# Heavy- and light-chain contacts of an antibody Fv on ribosomal protein bS20

## The site and the starting contacts

The target is small ribosomal subunit protein bS20 from an unclassified member of Candidatus Saccharibacteria, a protein that binds ribosomal RNA and is rich in lysine and arginine. The chosen site is awkward chemically. Two helices offer small apolar patches broken up by an acid, a tyrosine and several glutamines, and beside them runs a polar loop that carries both charges. A binder has to fill the shallow apolar ground while finding partners for the charges around it. All structures and binding outcomes described here come from computational prediction, not from measurement.

Target sequence: MPNIKSAQKRMRQNTSRYRENLSAKRAMRQAIKDSYDAIATGQQQQAREHAKTAQKAIDKAVKKGVIKKNTAARKKSRLNRQLEQAFASTTKTKSTSGGSQKQTSGSKEREAGSKK

Starting design, an antibody Fv: VH: QVQLQQSDAELVKPGASVKISCKASGYTRTNLIFHWAKQKPEQGLEWIGYIWQDVDYIKYNEKFKGKATLTADKSSSTAYMQLNSLTSEDSAVYFCKRFHATHWGQGTTLTVSS VL: DIQMTQSPASLSVSVGETVTITCRASENIGDNIAWYQQKQGKSPQLLVYAADNLADGVPSRFSGSGSGTQYSLKINSLQSEDFGSYYCQHSSPDGITFGGGTRLEIK

Structure prediction before any mutation:
Amino acid sequence: MPNIKSAQKRMRQNTSRYRENLSAKRAMRQAIKDSYDAIATGQQQQAREHAKTAQKAIDKAVKKGVIKKNTAARKKSRLNRQLEQAFASTTKTKSTSGGSQKQTSGSKEREAGSKK
Amino acid sequence: QVQLQQSDAELVKPGASVKISCKASGYTRTNLIFHWAKQKPEQGLEWIGYIWQDVDYIKYNEKFKGKATLTADKSSSTAYMQLNSLTSEDSAVYFCKRFHATHWGQGTTLTVSS
Amino acid sequence: DIQMTQSPASLSVSVGETVTITCRASENIGDNIAWYQQKQGKSPQLLVYAADNLADGVPSRFSGSGSGTQYSLKINSLQSEDFGSYYCQHSSPDGITFGGGTRLEIK
């Protein structure tokens, strides 16, 4: 009889852990997708906000064992590289006269898209 | 600076398919996101979708799913749009653009004539 | 699905006049709007982004304004090179929507 109660408790815990892990995986995928969608449509501020959410979700997925540390590092590195290339490249293209590093069109679109 | 060169105008028959190209040059080692738009003379501009070759991601306007297929060649910095089952409603100028630069391609005129 | 209603559809004006073109969004777009100029036979070129930011190289006679669902492009002291078509564009992570356009013609 004691073994039956212990087995039932382990089953409830395993089911709860499965659902939590699935939720963490979905949150990570969605936040990465939202980040890429914002980058691709020029929403710099929304992209940076979603990237912060994605980094937190990736770290949570590592903590829950849903992905390995090396996989998480690659996902974060790829996201950060794409974010900087998308907006820093626009800045670099415009720096030919006088060496100015002003963040122009991309930065303002991000800011406008995230307020109000 | 960054240039987007599109393929030449096409004259095709109804029911055919066509593949329009868009090649980026000028700073080829950066993030390449190609947006596509359609412009009929009296109907203005419609967004078709984009392809992001660096992350193998494609997004379509629902109106163009099944009509348009977006692909890219990473090695040549070239994006492609295939239009299928052509009708006279597909006759338009098609533009490619990169969103994070203000640069548009010169446009590709498609004429679908019976 | 966000709709962008642009008005007027066409406008005949003289050089030196001031022109206002408007776009109404079907919902709040948070200043996420751009304005383009397109001359006949050419591709569109960016004028204004994020509602009120002038793109590099655009003359100061162009300005954008608005908030929420109502946005405008203003051209002060119209010049002969300003005739053509104008489009507003809303962009979001879900996609891009253009206004119907405004043809600006010489009176």

Binder residues carry the label HC or LC and are counted straight along each chain; residues without a label belong to the target. In the starting model, HC Tyr50 and HC Tyr57 both hydrogen-bond to Asp37, HC Trp52 lies over Tyr36, Ile39, Ala40 and Gln82, and LC Ser91 and LC Ser92 use their backbones to hold Gln43 and Thr41.

## The first heavy-chain loop and the light-chain tips

With HC Thr30→Ser/LC Asn32→His, the binder is expected to bind about as tightly as the starting design, which remains the current lead. HC Thr30, in CDR1, rests against Ser89, whereas the serine only grazes Gln85. LC Asn32, in CDR1, skims Gln43 and Gln46; the histidine hydrogen-bonds to Gln43 and lies against it. The pose also shifts, and the light-chain gain may simply offset the heavy-chain loss.

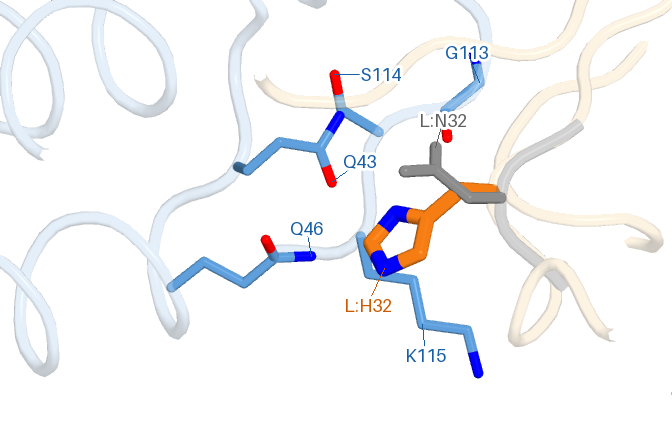
Close-up of LC Asn32→His near Gln43, Gln46 and Lys115 of the target, with the old side chain in gray, the new one in orange and the target's residues in blue. Here and below, any dashes link polar atoms that lie close in one sampled model; the text goes by what most predictions agree on, which may be fewer bonds.

HC Tyr27→Val/LC Ser92→Ala is predicted to make binding no different, so neither swap is kept. HC Tyr27, in CDR1, has no lasting contact with the target, and nor does the valine. LC Ser92, in CDR3, holds Thr41 through its backbone, and the alanine does the same, which probably explains why losing the hydroxyl costs so little.

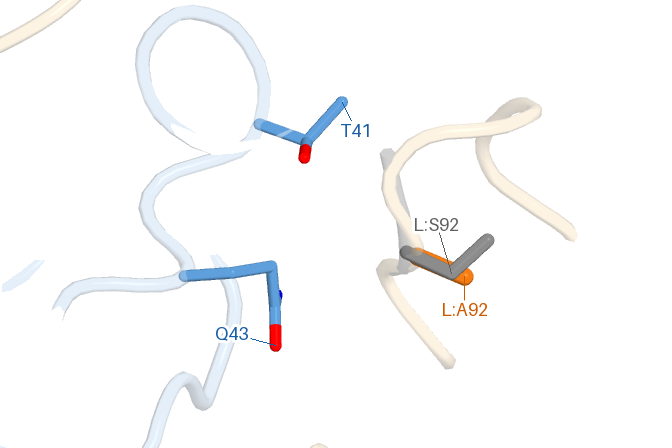
Close-up of LC Ser92→Ala beside the target's Thr41 and Gln43.

## The heavy-chain second loop and its light-chain neighbours

Following HC Tyr50→Ser/LC Ser92→Asp, binding to the target is predicted to be reduced, and the current lead stands. HC Tyr50, in CDR2, hydrogen-bonds to Asp37 and covers Ala40. The model finds no reliable placement for the variant, so its new contacts cannot be read. Serine is probably too short to replace tyrosine's reach and bulk, but the new light-chain acid may also contribute.

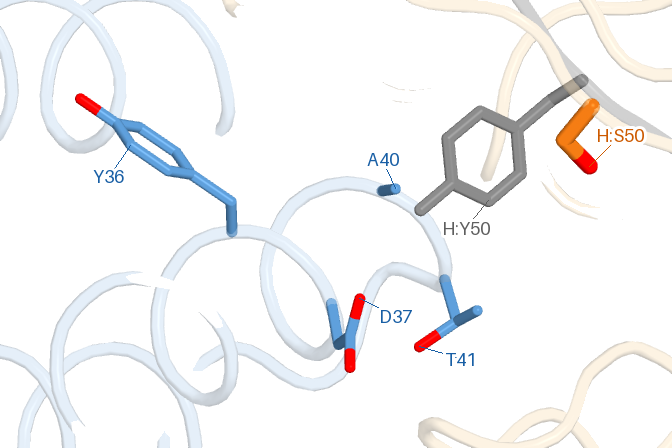
Close-up of HC Tyr50→Ser with the target's Tyr36, Asp37, Ala40 and Thr41.

Adding HC Asp54→Ser/LC Asn32→Leu to the binder should make binding weaker, by prediction, and both swaps are dropped. HC Asp54, in CDR2, hydrogen-bonds to Arg78 through its backbone, while LC Asn32 only brushes the two glutamines. The variant's pose is again uncertain. One plausible cost is the loss of a negative charge near Arg78.

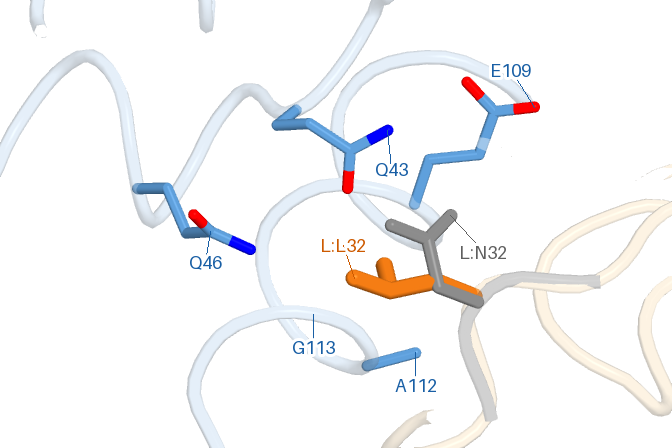
Close-up of LC Asn32→Leu, laid onto the earlier pose, with Gln43, Gln46 and Glu109 of the target.

With HC His100→Tyr/LC Ser91→Asn, the binder is expected to bind less tightly, so the current lead is unchanged. HC His100, in CDR3, sits against Gly42 and Phe87, and LC Ser91, in CDR3, holds Gln43 through its backbone. No dependable pose shows what replaces these contacts. Both new side chains are larger than the old ones, so crowding is a possible cause.

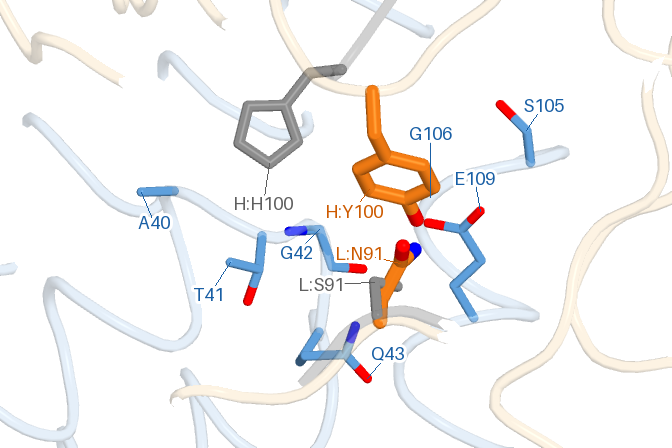
Close-up of HC His100→Tyr/LC Ser91→Asn, laid onto the earlier pose, with Gly42, Gln43 and Glu109 of the target.

HC Asp54→Trp/LC Ala50→Tyr is predicted to make binding weaker, and the starting design is still the current lead. HC Asp54 is the residue whose backbone meets Arg78; LC Ala50, in CDR2, has no steady contact to lose. The model cannot place the variant with confidence. Tryptophan, like serine before it, removes the acid near Arg78, though the added light-chain bulk could matter as much.

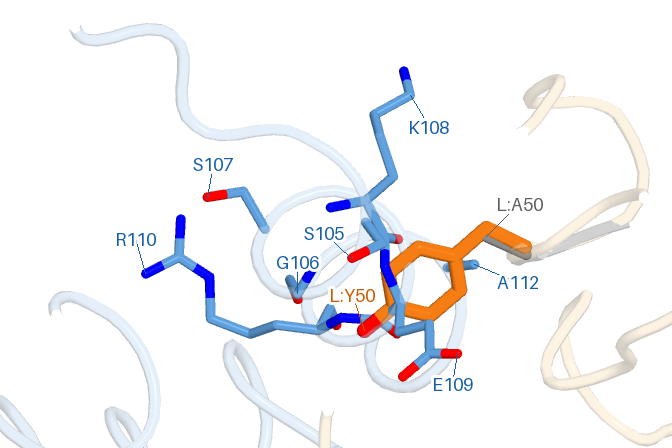
Close-up of LC Ala50→Tyr, laid onto the earlier pose, with the target's Ser107, Lys108 and Arg110.

Following HC Asp54→Glu/LC Tyr49→Ala, binding to the target is predicted to be essentially unaltered, and neither swap is carried forward. The glutamate keeps both the negative charge and the backbone hydrogen bond to Arg78. LC Tyr49, a framework residue, lies against Lys108, and the alanine loses that contact. The pose shifts and HC Tyr57 gains a hydrogen bond to Lys33, which may make up the difference.

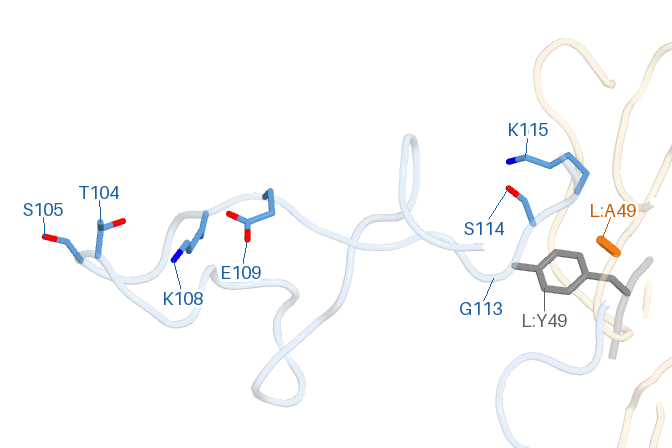
Close-up of LC Tyr49→Ala near the target's Lys108, Glu109 and Lys115.

## The acid on the helix and the loops around it

Adding HC Tyr50→Gly/HC Tyr57→Asp to the binder should make binding weaker, according to the model, and the current lead stays as it was. Both tyrosines, in CDR2, hydrogen-bond to Asp37, and HC Tyr57 also lies against it. The new pose is not trustworthy. Putting an aspartate where a tyrosine meets Asp37 probably sets two negative charges against each other, while glycine has no side chain to offer.

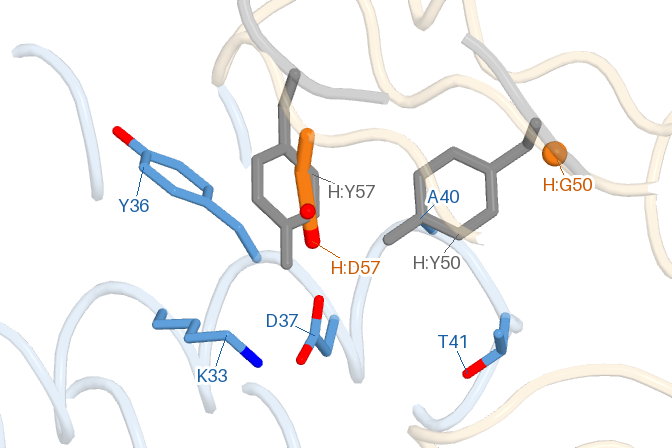
Close-up of HC Tyr50→Gly/HC Tyr57→Asp, laid onto the earlier pose, with the target's Lys33, Tyr36 and Asp37.

With HC Asn31→Tyr/LC Asn32→Asp, the binder is expected to bind less tightly, and both swaps are discarded. HC Asn31, in CDR1, hydrogen-bonds to Gln82, both to its side chain and to its backbone, and lies against Gln85 and Ala86. The variant has no reliable pose. Tyrosine may simply be too bulky for this spot; the contacts do not show what the light-chain acid does.

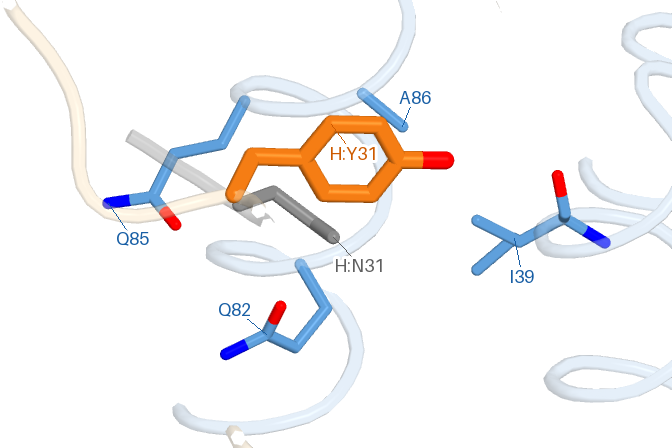
Close-up of HC Asn31→Tyr, laid onto the earlier pose, with Gln82, Gln85 and Ala86 of the target.

HC Tyr57→His/HC Ala101→Ser is predicted to make binding much stronger, and this variant becomes the current lead. The histidine keeps the hydrogen bond to Asp37 and now rests against Tyr36. HC Ala101, in CDR3, has no steady contact before or after the swap. The pose shifts, and HC His100 gives up Phe87. Histidine can carry a positive charge, which would suit Asp37, but the two swaps are not separated.

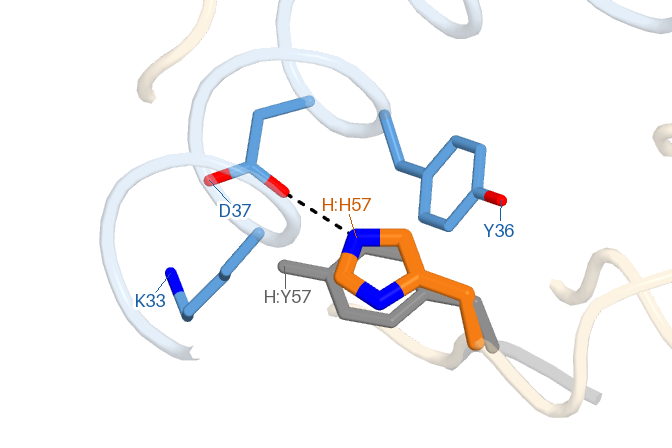
Close-up of HC Tyr57→His with Lys33, Tyr36 and Asp37 of the target.

## The light-chain edge and the charged loop

Following LC Tyr49→His/LC Asp56→Asn, predicted binding to the target is unaltered, and the lead with HC His57 and HC Ser101 is retained. In that lead, LC Tyr49 only skims Lys102 and Lys108, and LC Asp56, in CDR2, sits near the like-charged Glu109. Neither replacement makes a steady contact. Relieving the mild repulsion probably counts for little at this loose edge.

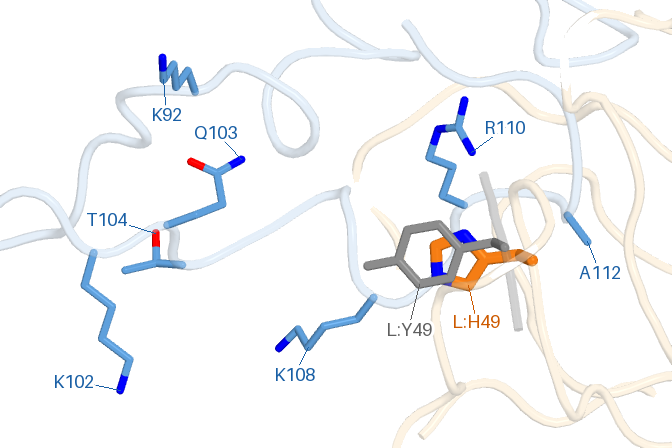
Close-up of LC Tyr49→His near the target's Lys102, Lys108 and Arg110.

Adding HC Asn31→Ile/HC His100→Gly to the binder should make binding tighter, the model predicts, and both swaps join the current lead. HC Asn31 gives up its hydrogen bonds to Gln82 and to the backbone of Ala86, and the isoleucine settles against Ala86 instead. HC His100 had only loose contacts; the glycine's backbone hydrogen-bonds to the backbone of Arg110 and to Glu111. Without a side chain, the loop can probably come closer to the target, though the isoleucine may share the credit.

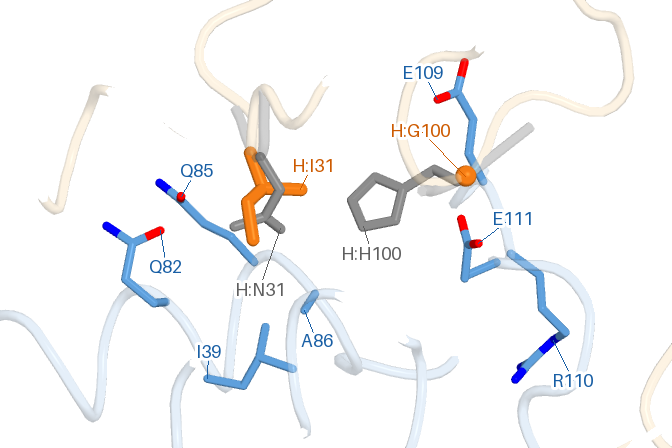
Close-up of HC Asn31→Ile/HC His100→Gly with Ala86, Arg110 and Glu111 of the target.

With LC Ser91→Gly/LC Ser92→Trp, the binder is expected to bind much less tightly, and the current lead is kept. The glycine still holds Gln43 through its backbone, but the tryptophan loses the backbone hydrogen bond to Thr41 and merely grazes Thr41 and Gln43. Nearby, LC Asn32 loses its bond to Gln43, and LC Pro93 leaves Asp37 and Ala38. The tryptophan is probably too large for this close approach.

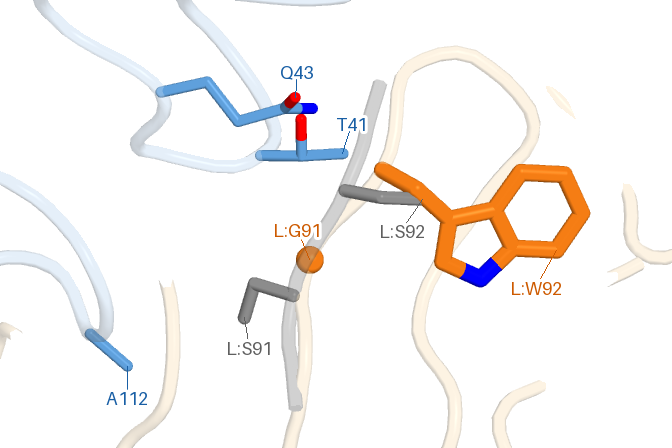
Close-up of LC Ser91→Gly/LC Ser92→Trp with Thr41, Gln43 and Ala112 of the target.

HC Phe99→Leu/LC Tyr49→Phe is predicted to make binding much weaker, so neither swap is adopted. HC Phe99, in CDR3, covers Ala40, Ala86 and Glu111; the leucine keeps Ala40 and Glu111 but loses Ala86. On the light chain, tyrosine and phenylalanine both lie against Arg110. The smaller, non-aromatic leucine likely fills the apolar ground less well, although so modest a change in contacts hardly accounts for the size of the drop.

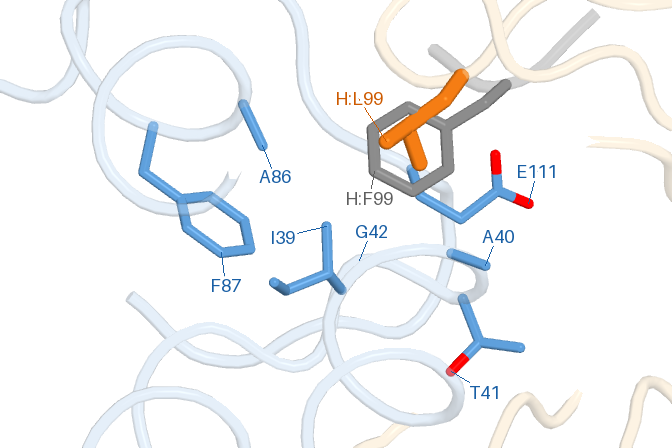
Close-up of HC Phe99→Leu with Ala40, Ala86 and Glu111 of the target.

## The aromatic core and the third loops

Following HC Tyr50→Trp/LC Tyr49→Leu, binding to the target is predicted to be reduced, and the current lead holds. The tryptophan lies against Asp37, Ala40 and Thr41 but no longer hydrogen-bonds to Asp37. LC Leu49 still touches Arg110, and LC Ser91 gains a hydrogen bond to the backbone of Ala112. The likeliest cost is the lost polar link to Asp37, which the extra surface does not seem to repay.

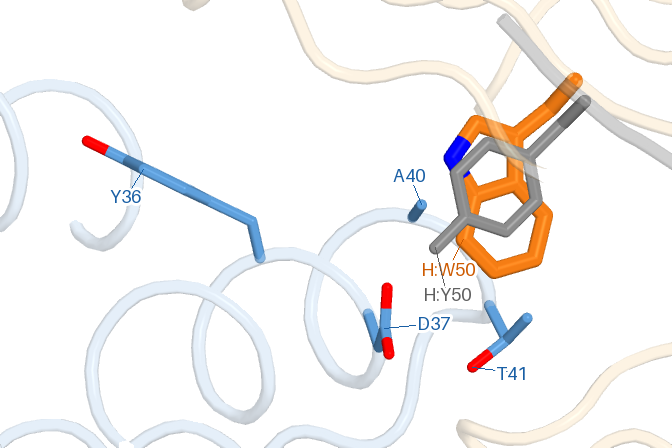
Close-up of HC Tyr50→Trp with Tyr36, Asp37, Ala40 and Thr41 of the target.

Adding HC Arg98→Tyr/LC Gln89→Tyr to the binder should make binding weaker, by prediction, and both swaps are left out. HC Arg98, in CDR3, forms a salt bridge with Glu109, which the tyrosine only grazes. LC Tyr89, in CDR3, gains a hydrogen bond to Glu111 and a better contact with Ala112. Losing the positive charge opposite Glu109 probably outweighs that gain.

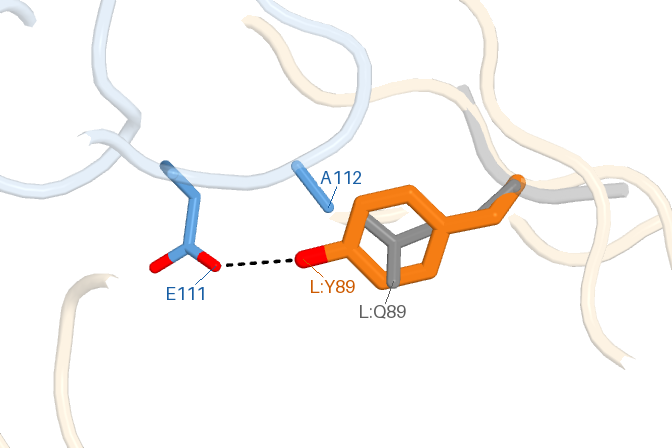
Close-up of LC Gln89→Tyr with the target's Glu111 and Ala112.

With HC Trp52→Phe/HC Thr102→Asn, the binder is expected to bind more tightly, and this variant becomes the current lead. HC Trp52, in CDR2, covers Tyr36, Ile39, Ala40 and Gln82; the phenylalanine keeps all but Ala40. HC Asn102, in CDR3, adds only a light touch on Lys108 and Arg110. Elsewhere, HC Thr28 hydrogen-bonds to Glu109 and HC Arg29 to the backbone of Ala86. The smaller ring may let the first loop settle closer, but the swaps are not tested apart.

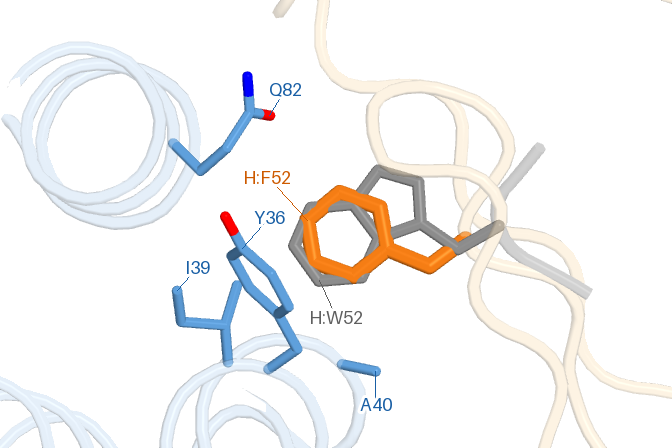
Close-up of HC Trp52→Phe with Tyr36, Ile39, Ala40 and Gln82 of the target.

HC Thr30→Ser/LC Ser91→Arg is predicted to make binding no different, and the current lead is left as it was. HC Ser30 keeps the hydrogen bond to Gln85. LC Arg91 gives up the backbone bond to Gln43 for a salt bridge with Glu111 and a hydrogen bond to the backbone of Ala112, while HC Val2 loses Glu109. The new charge pairing probably just balances what is lost.

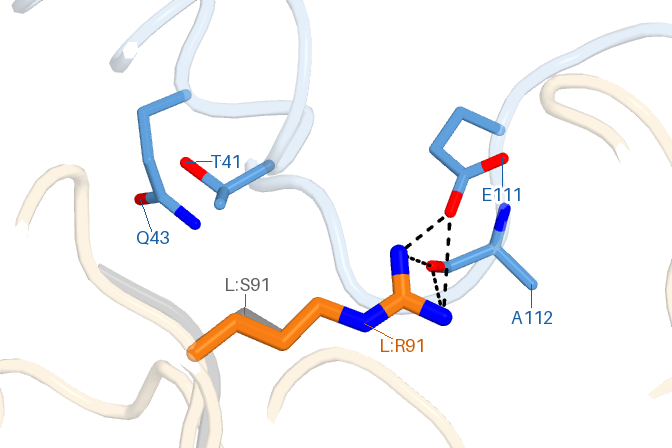
Close-up of LC Ser91→Arg with Gln43, Glu111 and Ala112 of the target.

## The final complex

The best design is therefore the one that gained HC Phe52 and HC Asn102. It also carries HC Ile31, HC His57, HC Gly100 and HC Ser101, with the light chain unchanged, and is predicted to bind far more tightly than the starting design.

Final design: VH: QVQLQQSDAELVKPGASVKISCKASGYTRTILIFHWAKQKPEQGLEWIGYIFQDVDHIKYNEKFKGKATLTADKSSSTAYMQLNSLTSEDSAVYFCKRFGSNHWGQGTTLTVSS VL: DIQMTQSPASLSVSVGETVTITCRASENIGDNIAWYQQKQGKSPQLLVYAADNLADGVPSRFSGSGSGTQYSLKINSLQSEDFGSYYCQHSSPDGITFGGGTRLEIK

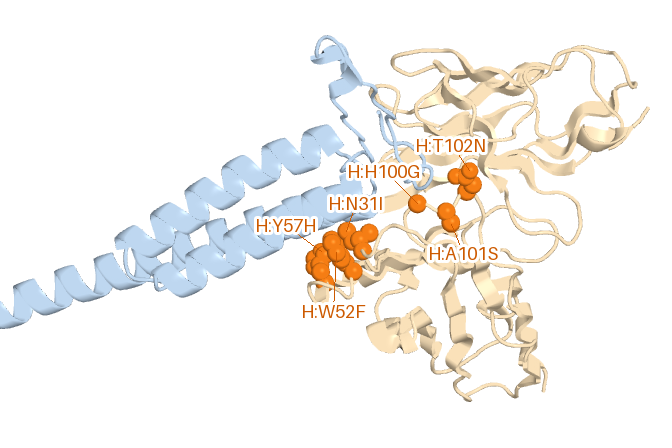
The whole final complex, with the target in pale blue, the binder in pale orange and the side chains that differ from the starting design as orange spheres.

## What this target wants from a binder

The predictions favor a heavy chain that does most of the work around Asp37 and the apolar ground beside it. HC50 is best left as tyrosine, which both hydrogen-bonds to Asp37 and covers Ala40; serine, glycine and tryptophan all accompany losses. At HC57, histidine appears in the largest gain and aspartate in a loss, which fits an acid on the target side. HC52 suits a flat aromatic side chain, with phenylalanine apparently sufficient, and HC99 seems to need its phenylalanine.

Near Ala86, HC31 favors a compact apolar side chain over a bulky aromatic one. HC100 favors glycine, whose backbone meets the charged loop. HC54 tolerates either acid near Arg78, but not, it seems, serine or tryptophan. A positive charge at HC98 appears useful opposite Glu109.

The light chain holds on largely through its backbone. LC92 accepts a small residue such as serine or alanine, while tryptophan and aspartate go with losses. LC91 tolerates arginine, which can reach Glu111. LC32 appears to prefer a neutral polar side chain near Gln43. LC49 is harder to read: alanine and histidine cost nothing in earlier leads, and the losses seen with phenylalanine and leucine came alongside changes in the heavy-chain core.

What to avoid, then, is acid against Asp37, bulk where the loops come close, and the loss of charges that already have partners. Because every variant pairs two swaps, these lessons remain inferences, and testing the swaps singly would sharpen them.